User: The target is a JmjC domain-containing protein from Bacillales: MIAINDFMELVRQTNALTNKENEEDLCQLVKNYANLEQVMDWLNGLVECNNEEQTLKLASLMELHPLGFEKYVIWNDNFDGPRMRLHYWPENKWPFESIHDHRFNFCSTILCGSYTHETYNVKQGNGNHVELELTGSTLMKKGDVYYFPAGMFHRVLPSDEMTLSLIIRSEAILPYSRVVDPSTKILRNAFGAKNKFIERISNLTQQLSKTKSGLISGGGN

The starting binder is a nanobody, numbered sequentially rather than by an antibody scheme: QLQLVESGGGLVQAGGSLRLSCTASGSWRKMGWFRQGPGKEREFVAYITGKRGSTYYADSVKGRFTISRDNAKNTLYLQMNSLKSEDTAVYYCAARIEVNGLPREVWGKGTRVTVSS

This is the structural model for those sequences.
């Protein structure tokens, strides 16, 4: 067993989160240390932690999707740096999985269950419509480890089994992520909570402006 | 290549009923319905498994919607009862299939359901 801070120091020493040329070193560390038993030990440490400020910060990053996966950040530094996350897919769920990239590089391992990892080329078409090309499809099982760079498109198709994965990501090195709906093939930009808040406020002001202007429908017979 | 063709969308009053259909051109592991309301993300509605016929529903539709299938026609149905304005969306049929031992998802083009008050 290794303490989570000591493990993350080993991760930092690889330089692989910011330098993809070192990705194999990070994948080997994850393979050697980040099994289910080690992760359970880290989770027990979080439960026993008396640092209220850190616990509140990690809790603020939790995302629960009733019919999709759950995201838990279980380690971060004190600023917008690297993070360690758990992704959990409950048994017998069918979440909607867009084809997307990330603002960060990451290394991922399957702790239990399985999913299929799909990779895509995305080519700009007319406006926001894109062409999708499936470039890879790999069944990932317990103990499998992979590295994935920022800006590359992928998605996962979880199995019907309960599936848990661990993700170690870099700081954001791109300004936003991109999301493609696999059926309509419409590309959109996706922003974190701050930018999502701004978008919603902008929509509200537009609705209020329409109400204030009192537009009267003309004689469009 | 598996093809999915939805039908049955339309305009209906709140409290009314509507039945969606989706015909598949081949074999599938599970099939289901997703929906996307105005300004919302696409969300799961219901699915049925191909082998056992087990059914699963989103909490928001449980008790109001019923998913079923006709194996002879390879057609999936979604019976939507007690419709609410919140049910207004484009409804997409989806299938999980197996190609060379790996799962794939196939999507229909969608059918629009509008629930008026």
């Amino acid at each position: 067993m290794i303490a989570i801070n000591d493990f993350m120091e080993l991760v930092r020493q690889t330089n692989a989160l910011t330098n993809k040329e070192n990705e194999e070193d990070l994948c080997q560390l994850v393979k050697n240390y980040a099994n289910l038993e080690q992760v359970m030990d880290w989770l027990n440490g979080l439960v026993e932690c008396n640092n209220e400020e850190q616990t509140l910060k990690l809790a603020s990053l939790m995302e629960l999707h009733p019919l999709g996966f759950e995201k838990y950040v279980i380690w971060n530094d004190n600023f917008d740096g690297p993070r360690m996350r758990l992704h959990y897919w409950p048994e017998n769920k069918w979440p909607f999985e867009s084809i997307h990239d990330h603002r960060f590089n990451f290394c991922s391992t399957i702790l239990c269950g399985s999913y299929t990892h799909e990779t895509y080329n995305v080519k700009q078409g007319n406006g926001n419509h894109v062409e999708l090309e499936l470039t890879g499809s790999t069944l990932m099982k317990k103990g499998d480890v992979y590295y994935f760079p920022a800006g590359m498109f992928h998605r996962v198709l979880p199995s019907d089994e309960m599936t848990l994965s661990l993700i170690i990501r870099s700081e954001a090195i791109l300004p936003y992520s991109r999301v493609v709906d696999p059926s309509t093939k419409i590309l959109r930009n996706a922003f974190g909570a701050k930018n999502k808040f701004i978008e919603r406020i902008s929509n509200l002001t537009q609705q209020l402006s329409k109400t204030k202007s009192g537009l009267i429908s003309g004689g469009g017979n | 290549q598996l093809q999915l063709v939805e039908s049955g969308g339309g305009l209906v009053q709140a409290g009314g009923s509507l039945r969606l259909s989706c015909t598949a051109s081949g074999s599938w592991r599970k099939m289901g319905w997703f929906r996307q309301g105005p300004g919302k993300e696409r969300e799961f509605v219901a699915y049925i498994t191909g082998k056992r016929g087990s059914t699963y529903y989103a909490d928001s539709v449980k008790g109001r919607f019923t998913i079923s299938r006709d194996n002879a026609k390879n057609t999936l149905y979604l019976q939507m009862n007690s419709l609410k304005s919140e049910d207004t969306a484009v409804y997409y049929c989806a299938a999980r299939i197996e190609v060379n031992g790996l799962p794939r998802e196939v999507w229909g083009k969608g059918t629009r359901v509008t629930v008026s008050s």

Reply: Every structure and outcome here comes from a computational prediction, and none from an experiment.

User: What does K30S/R96M do to the nanobody?

Reply: K30S/R96M is predicted to bind far worse than the starting design. Originally, binder Lys30 and Arg96 both lie against target Trp94. The lysine also forms a salt bridge with target Asp160, and the arginine hydrogen-bonds to the backbone of target Pro158. Serine has no charge and methionine cannot donate that hydrogen bond, so either loss could matter. The variant has no reliable placement on the target, and the starting design remains the current lead.

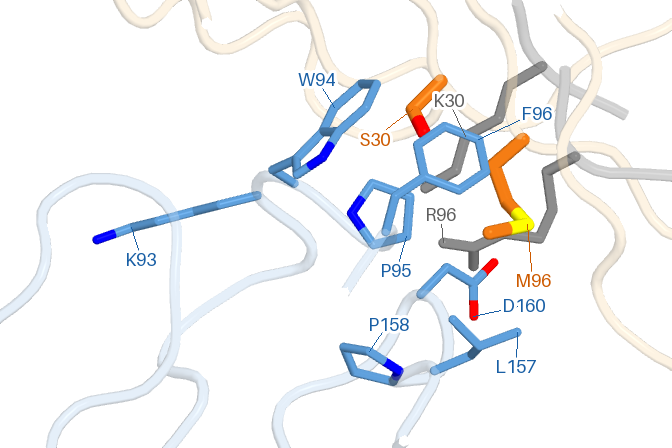
K30S/R96M near target Trp94, Pro158 and Asp160, with old side chains in gray, new ones in orange and target residues in blue. Here and below, any dashes link polar atoms that lie close in one sampled model; only those that persist from model to model count as bonds in the text.

User: How about M31Y?

Reply: M31Y is computed to be strongly unfavorable and is dropped. Binder Met31 only grazes target Trp94, and with tyrosine the model cannot settle on a complex. So slight a contact explains little, though the bulky ring may disturb the nanobody's own packing.

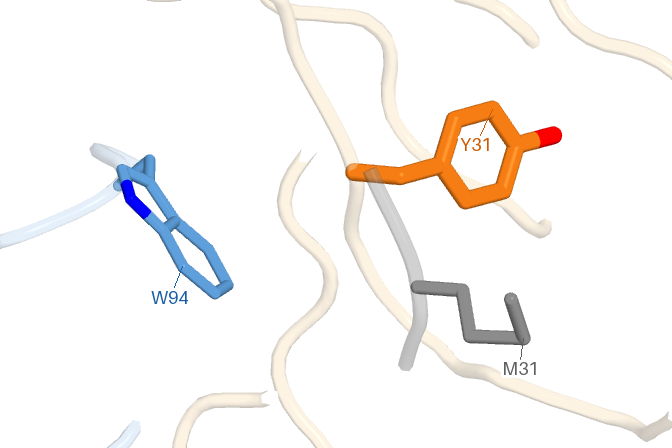
M31Y beside target Trp94.

User: What happens with K30F/L102Y?

Reply: Predicted binding is much weaker with K30F/L102Y, so the current lead stands. Phenylalanine cannot reproduce the salt bridge from binder Lys30 to target Asp160, while tyrosine adds bulk where binder Leu102 rests on target Ser137 and Leu139. With no trustworthy structure and both changes made together, the blame cannot be divided.

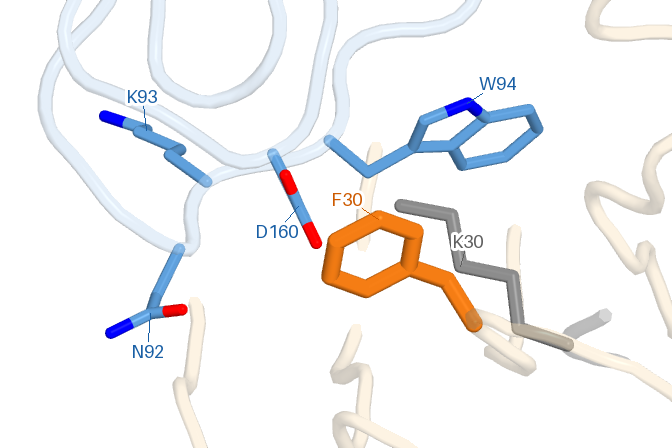
K30F with target Asn92, Lys93, Trp94 and Asp160.

User: And A95L?

Reply: A95L is predicted to destabilize the complex severely and is not kept. Binder Ala95 hardly meets target Trp94, but its neighbors Ala94 and Arg96 both press against that ring. A larger side chain might push them out of position, although the variant's placement is too uncertain to show this.

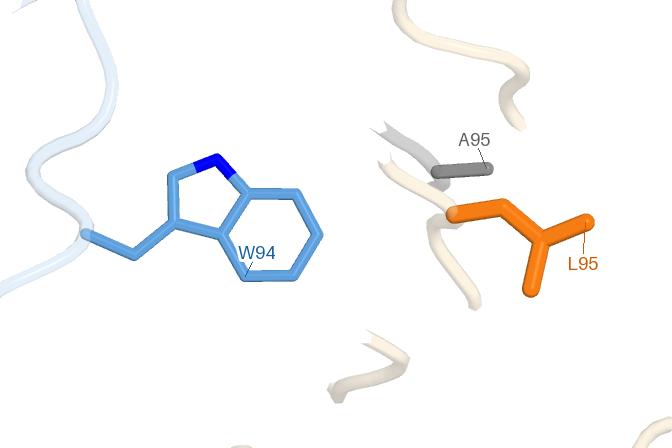
A95L next to target Trp94.

User: What comes of L102V/P103V?

Reply: L102V/P103V is predicted to bind better and becomes the current lead. Binder Pro103 simply rests against target Thr116, whereas Val103 makes a backbone hydrogen bond to it and also contacts target Leu157. Proline lacks a backbone NH, so replacing it plausibly lets the loop bond to this target strand while offering the leucine a nonpolar partner. Binder Val102 keeps the contact with target Ser137 but loses Leu139, and elsewhere binder Phe44 gains contact with target Trp94. This trial alone cannot separate the two changes.

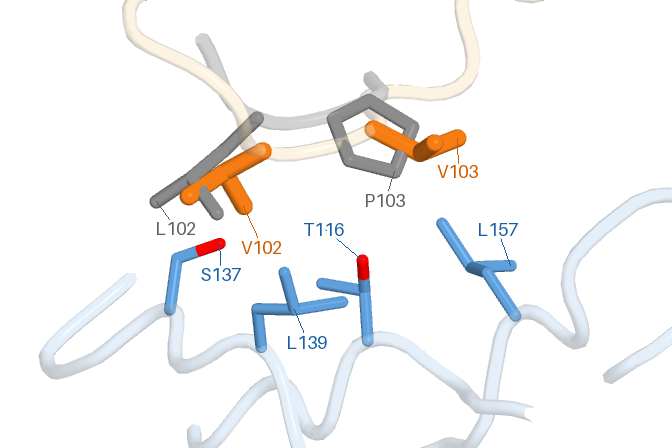
L102V/P103V among target Thr116, Ser137, Leu139 and Leu157.

User: On that lead, what does V102H do?

Reply: With V102H the nanobody is less likely to bind, by the model, and valine stays. Binder Val102 sits against target Ser137, which histidine only brushes, suggesting that the polar ring fits this spot less well. A salt bridge appears between binder Glu41 and target Arg188, but evidently does not compensate.

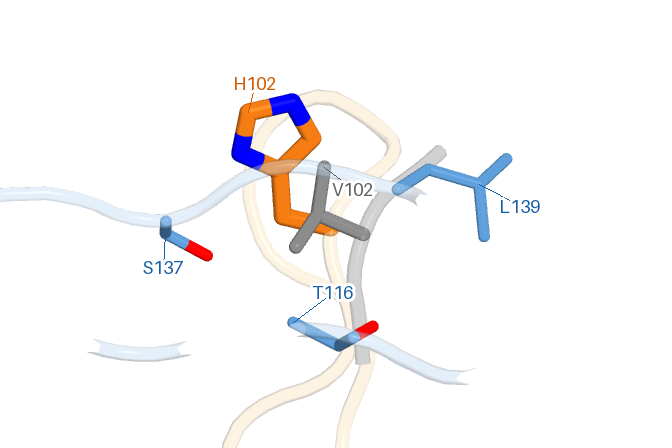
V102H with target Thr116, Ser137 and Leu139.

User: How does V102R/E105D fare?

Reply: V102R/E105D is computed to be highly unfavorable, and neither change is kept. Binder Glu105 hydrogen-bonds to target Trp94, lies against that residue and Leu157, and forms a salt bridge with target Arg155. Aspartate has the same charge but is one carbon shorter, so it may not reach these partners. Arginine also puts a long, charged chain in place of the binder's compact Val102. No dependable complex emerges, and either change could be responsible.

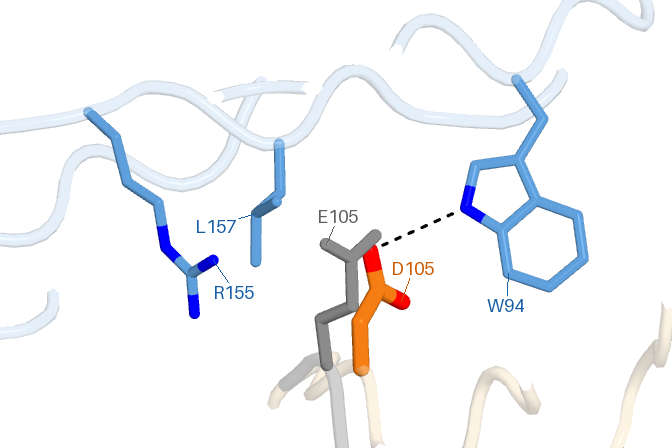
E105D with target Trp94, Arg155 and Leu157.

User: What about G32L?

Reply: G32L is predicted to bind far worse, leaving the current lead in place. Binder Gly32 makes only glancing contact with target Trp94, and the leucine variant cannot be positioned with confidence. One reading is that glycine, having no side chain, leaves room for the tryptophan that leucine would take up.

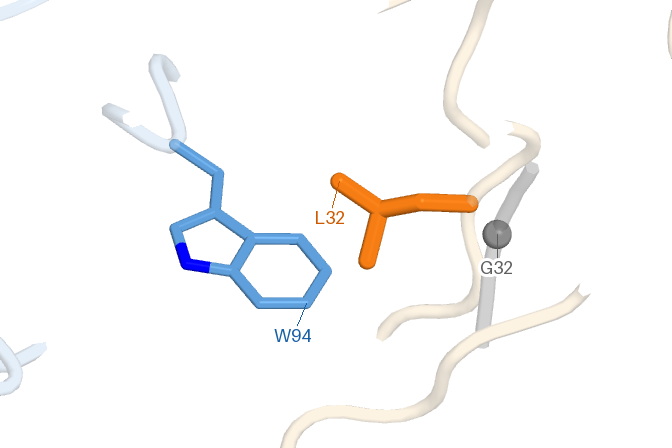
G32L close to target Trp94.

User: What is the effect of V102Y?

Reply: Predicted binding is weaker with V102Y, so it is set aside. The binder's tyrosine trades valine's contact with target Ser137 for Thr138 and Leu139. Meanwhile, binder Glu98 comes near the similarly negative target Asp160, and binder Phe44 loses touch with target Trp94. The ring finds a surface to lie on, but accommodating it may shift the binder at a cost elsewhere.

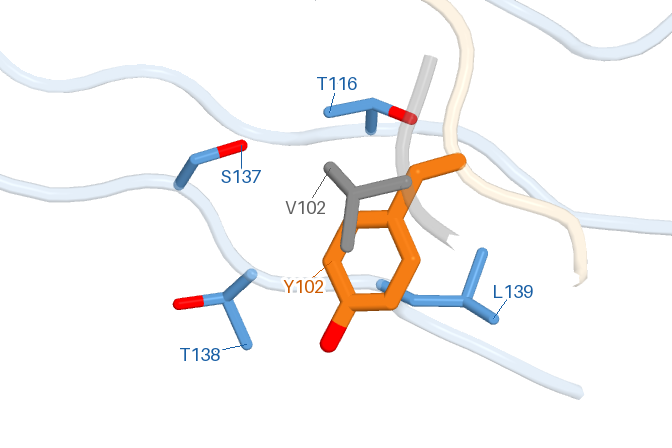
V102Y with target Thr116, Ser137, Thr138 and Leu139.

User: And K30R?

Reply: K30R is predicted to destabilize the complex, and lysine is retained. Binder Arg30 still lies against target Trp94 and pairs with target Asp160, so the local contacts do not explain the result. Farther away, binder Val103 loses its contact with target Leu157, which hints that the larger charged group alters how the nanobody sits.

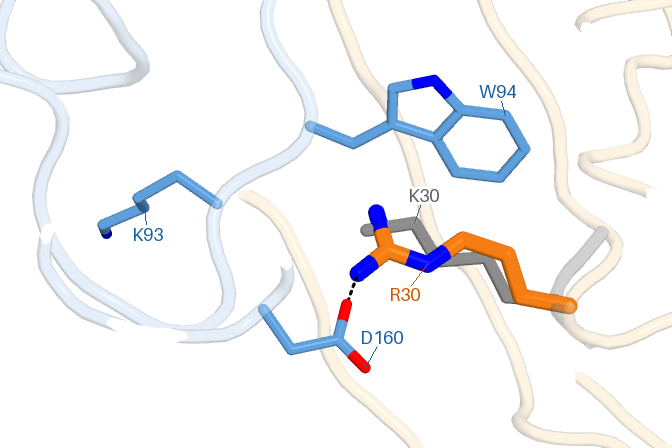
K30R beside target Lys93, Trp94 and Asp160.

User: What does V103P do?

Reply: V103P makes the nanobody much less likely to bind, by the model, so Val103 stays. That binder residue makes the backbone hydrogen bond to target Thr116 and touches target Leu157, while the proline variant yields no credible arrangement. Because binder Val102 is still present, this trial isolates position 103 and suggests that P103V drives the earlier gain. Proline's missing NH and constrained backbone are plausible reasons.

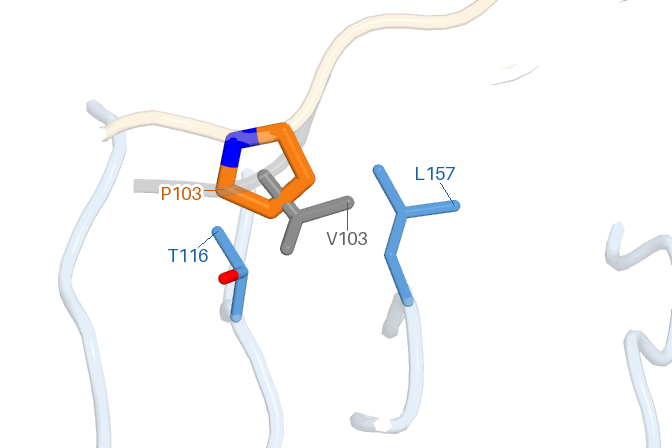
V103P with target Thr116 and Leu157.

User: How does A94D/V102A turn out?

Reply: Predicted binding is far weaker for A94D/V102A, and the current lead is unchanged. Binder Ala94 nestles against target Trp94, where aspartate would probably bury a negative charge against the ring. Trimming binder Val102 to alanine may also cost its contact with target Ser137. The modelled complex is too uncertain to distinguish these possibilities.

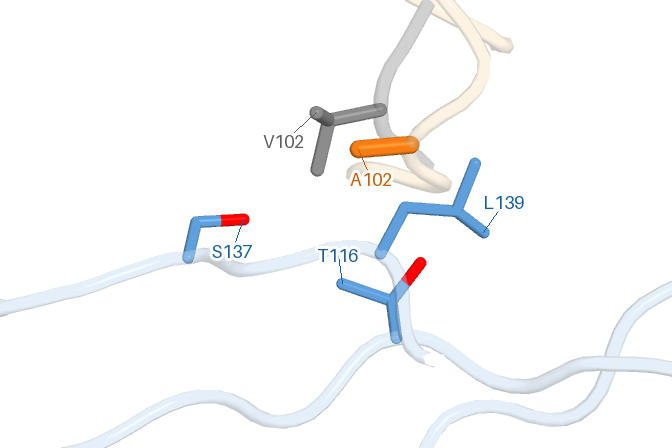
V102A near target Thr116, Ser137 and Leu139.

User: What about R52G?

Reply: R52G is computed to be favorable and joins L102V/P103V in the current lead. Neither arginine nor glycine at binder position 52 holds a consistent contact with the target, so the effect appears indirect, perhaps through loop flexibility or reduced positive charge. Binder Glu41 gains a salt bridge with target Arg188, but that bridge also appears with the unfavorable V102H, so it does not guarantee a gain.

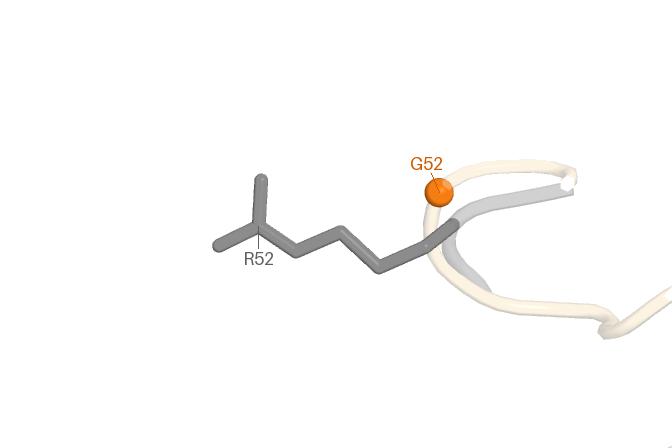
R52G, with no target residue near enough to be drawn.

User: What happens with A95F/V103N?

Reply: A95F/V103N is predicted to bind much worse and is discarded. The contacts offer no explanation: binder Phe95 skims target Trp94 as alanine does, and binder Asn103 preserves both the backbone hydrogen bond to target Thr116 and the contact with Leu157. Bulk at binder position 95 is a suspect, given A95L, but a polar asparagine against the target's leucine could also be costly.

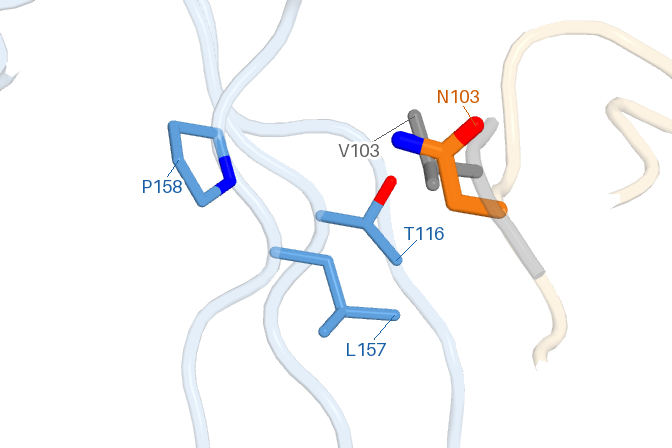
V103N with target Thr116, Leu157 and Pro158.

User: And N100K?

Reply: Predicted binding is essentially unchanged by N100K, and the current lead keeps asparagine. Either side chain at binder position 100 makes only marginal contact with target Leu139, which may be why the added length and charge matter little.

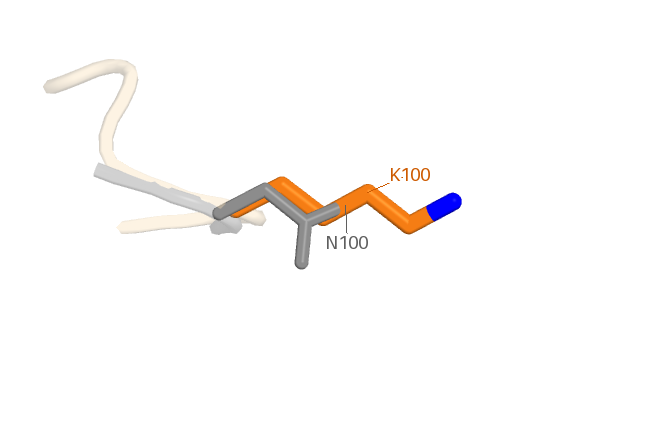
N100K, with no target residue within drawing distance.

User: Which design comes out best overall?

Reply: The best design carries R52G/L102V/P103V: QLQLVESGGGLVQAGGSLRLSCTASGSWRKMGWFRQGPGKEREFVAYITGKGGSTYYADSVKGRFTISRDNAKNTLYLQMNSLKSEDTAVYYCAARIEVNGVVREVWGKGTRVTVSS

It is predicted to bind far better than the starting nanobody, with moderate confidence in the modelled interface.

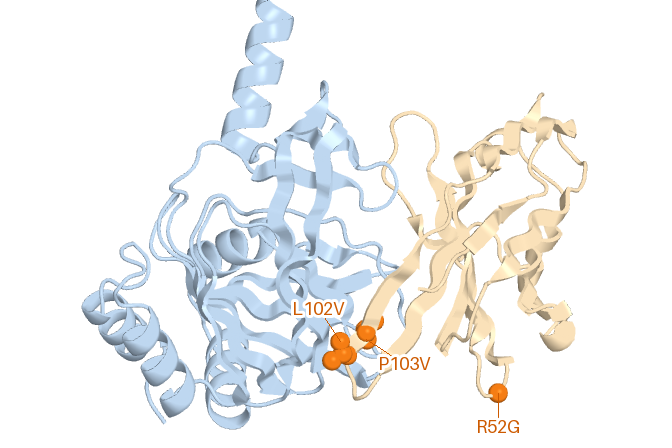
The whole final complex, with the target in pale blue, the binder in pale orange and the side chains that differ from the start as orange spheres.

User: What does this target want from a binder?

Reply: The predictions favor a close fit around target Trp94. The binder supplies aromatic rings at Phe34 and Tyr47, a small side chain at Ala94, and long charged ones at Lys30, Arg96 and Glu105. Those charged residues also reach target Asp160, the Pro158 backbone and Arg155, respectively. At binder position 30, lysine is favored even over arginine.

Along the target's strands, the predictions favor a residue at binder position 103 that can make a backbone hydrogen bond to target Thr116 and lie against Leu157, as valine does. At binder position 102, compact valine, which rests on target Leu139 in the final model, is preferred to histidine or tyrosine. Away from the contacts, glycine is favored over arginine at binder position 52.

Other contacts are modelled but never varied directly. Binder Phe34, Arg42 and Trp107 cover target Phe96, binder Tyr47 and Tyr56 meet target Asn92, and binder Phe44 touches target Leu67. Binder Arg42 and Glu41 form salt bridges with target Asp181 and Arg188, respectively.

The predictions disfavor proline at binder position 103 and larger side chains at binder Met31, Gly32 and Ala95, even though these three scarcely touch the target. Removing the binder's charge at 30 or 96, adding one at 94, or shortening Glu105 also looks risky, though each appears only alongside another change.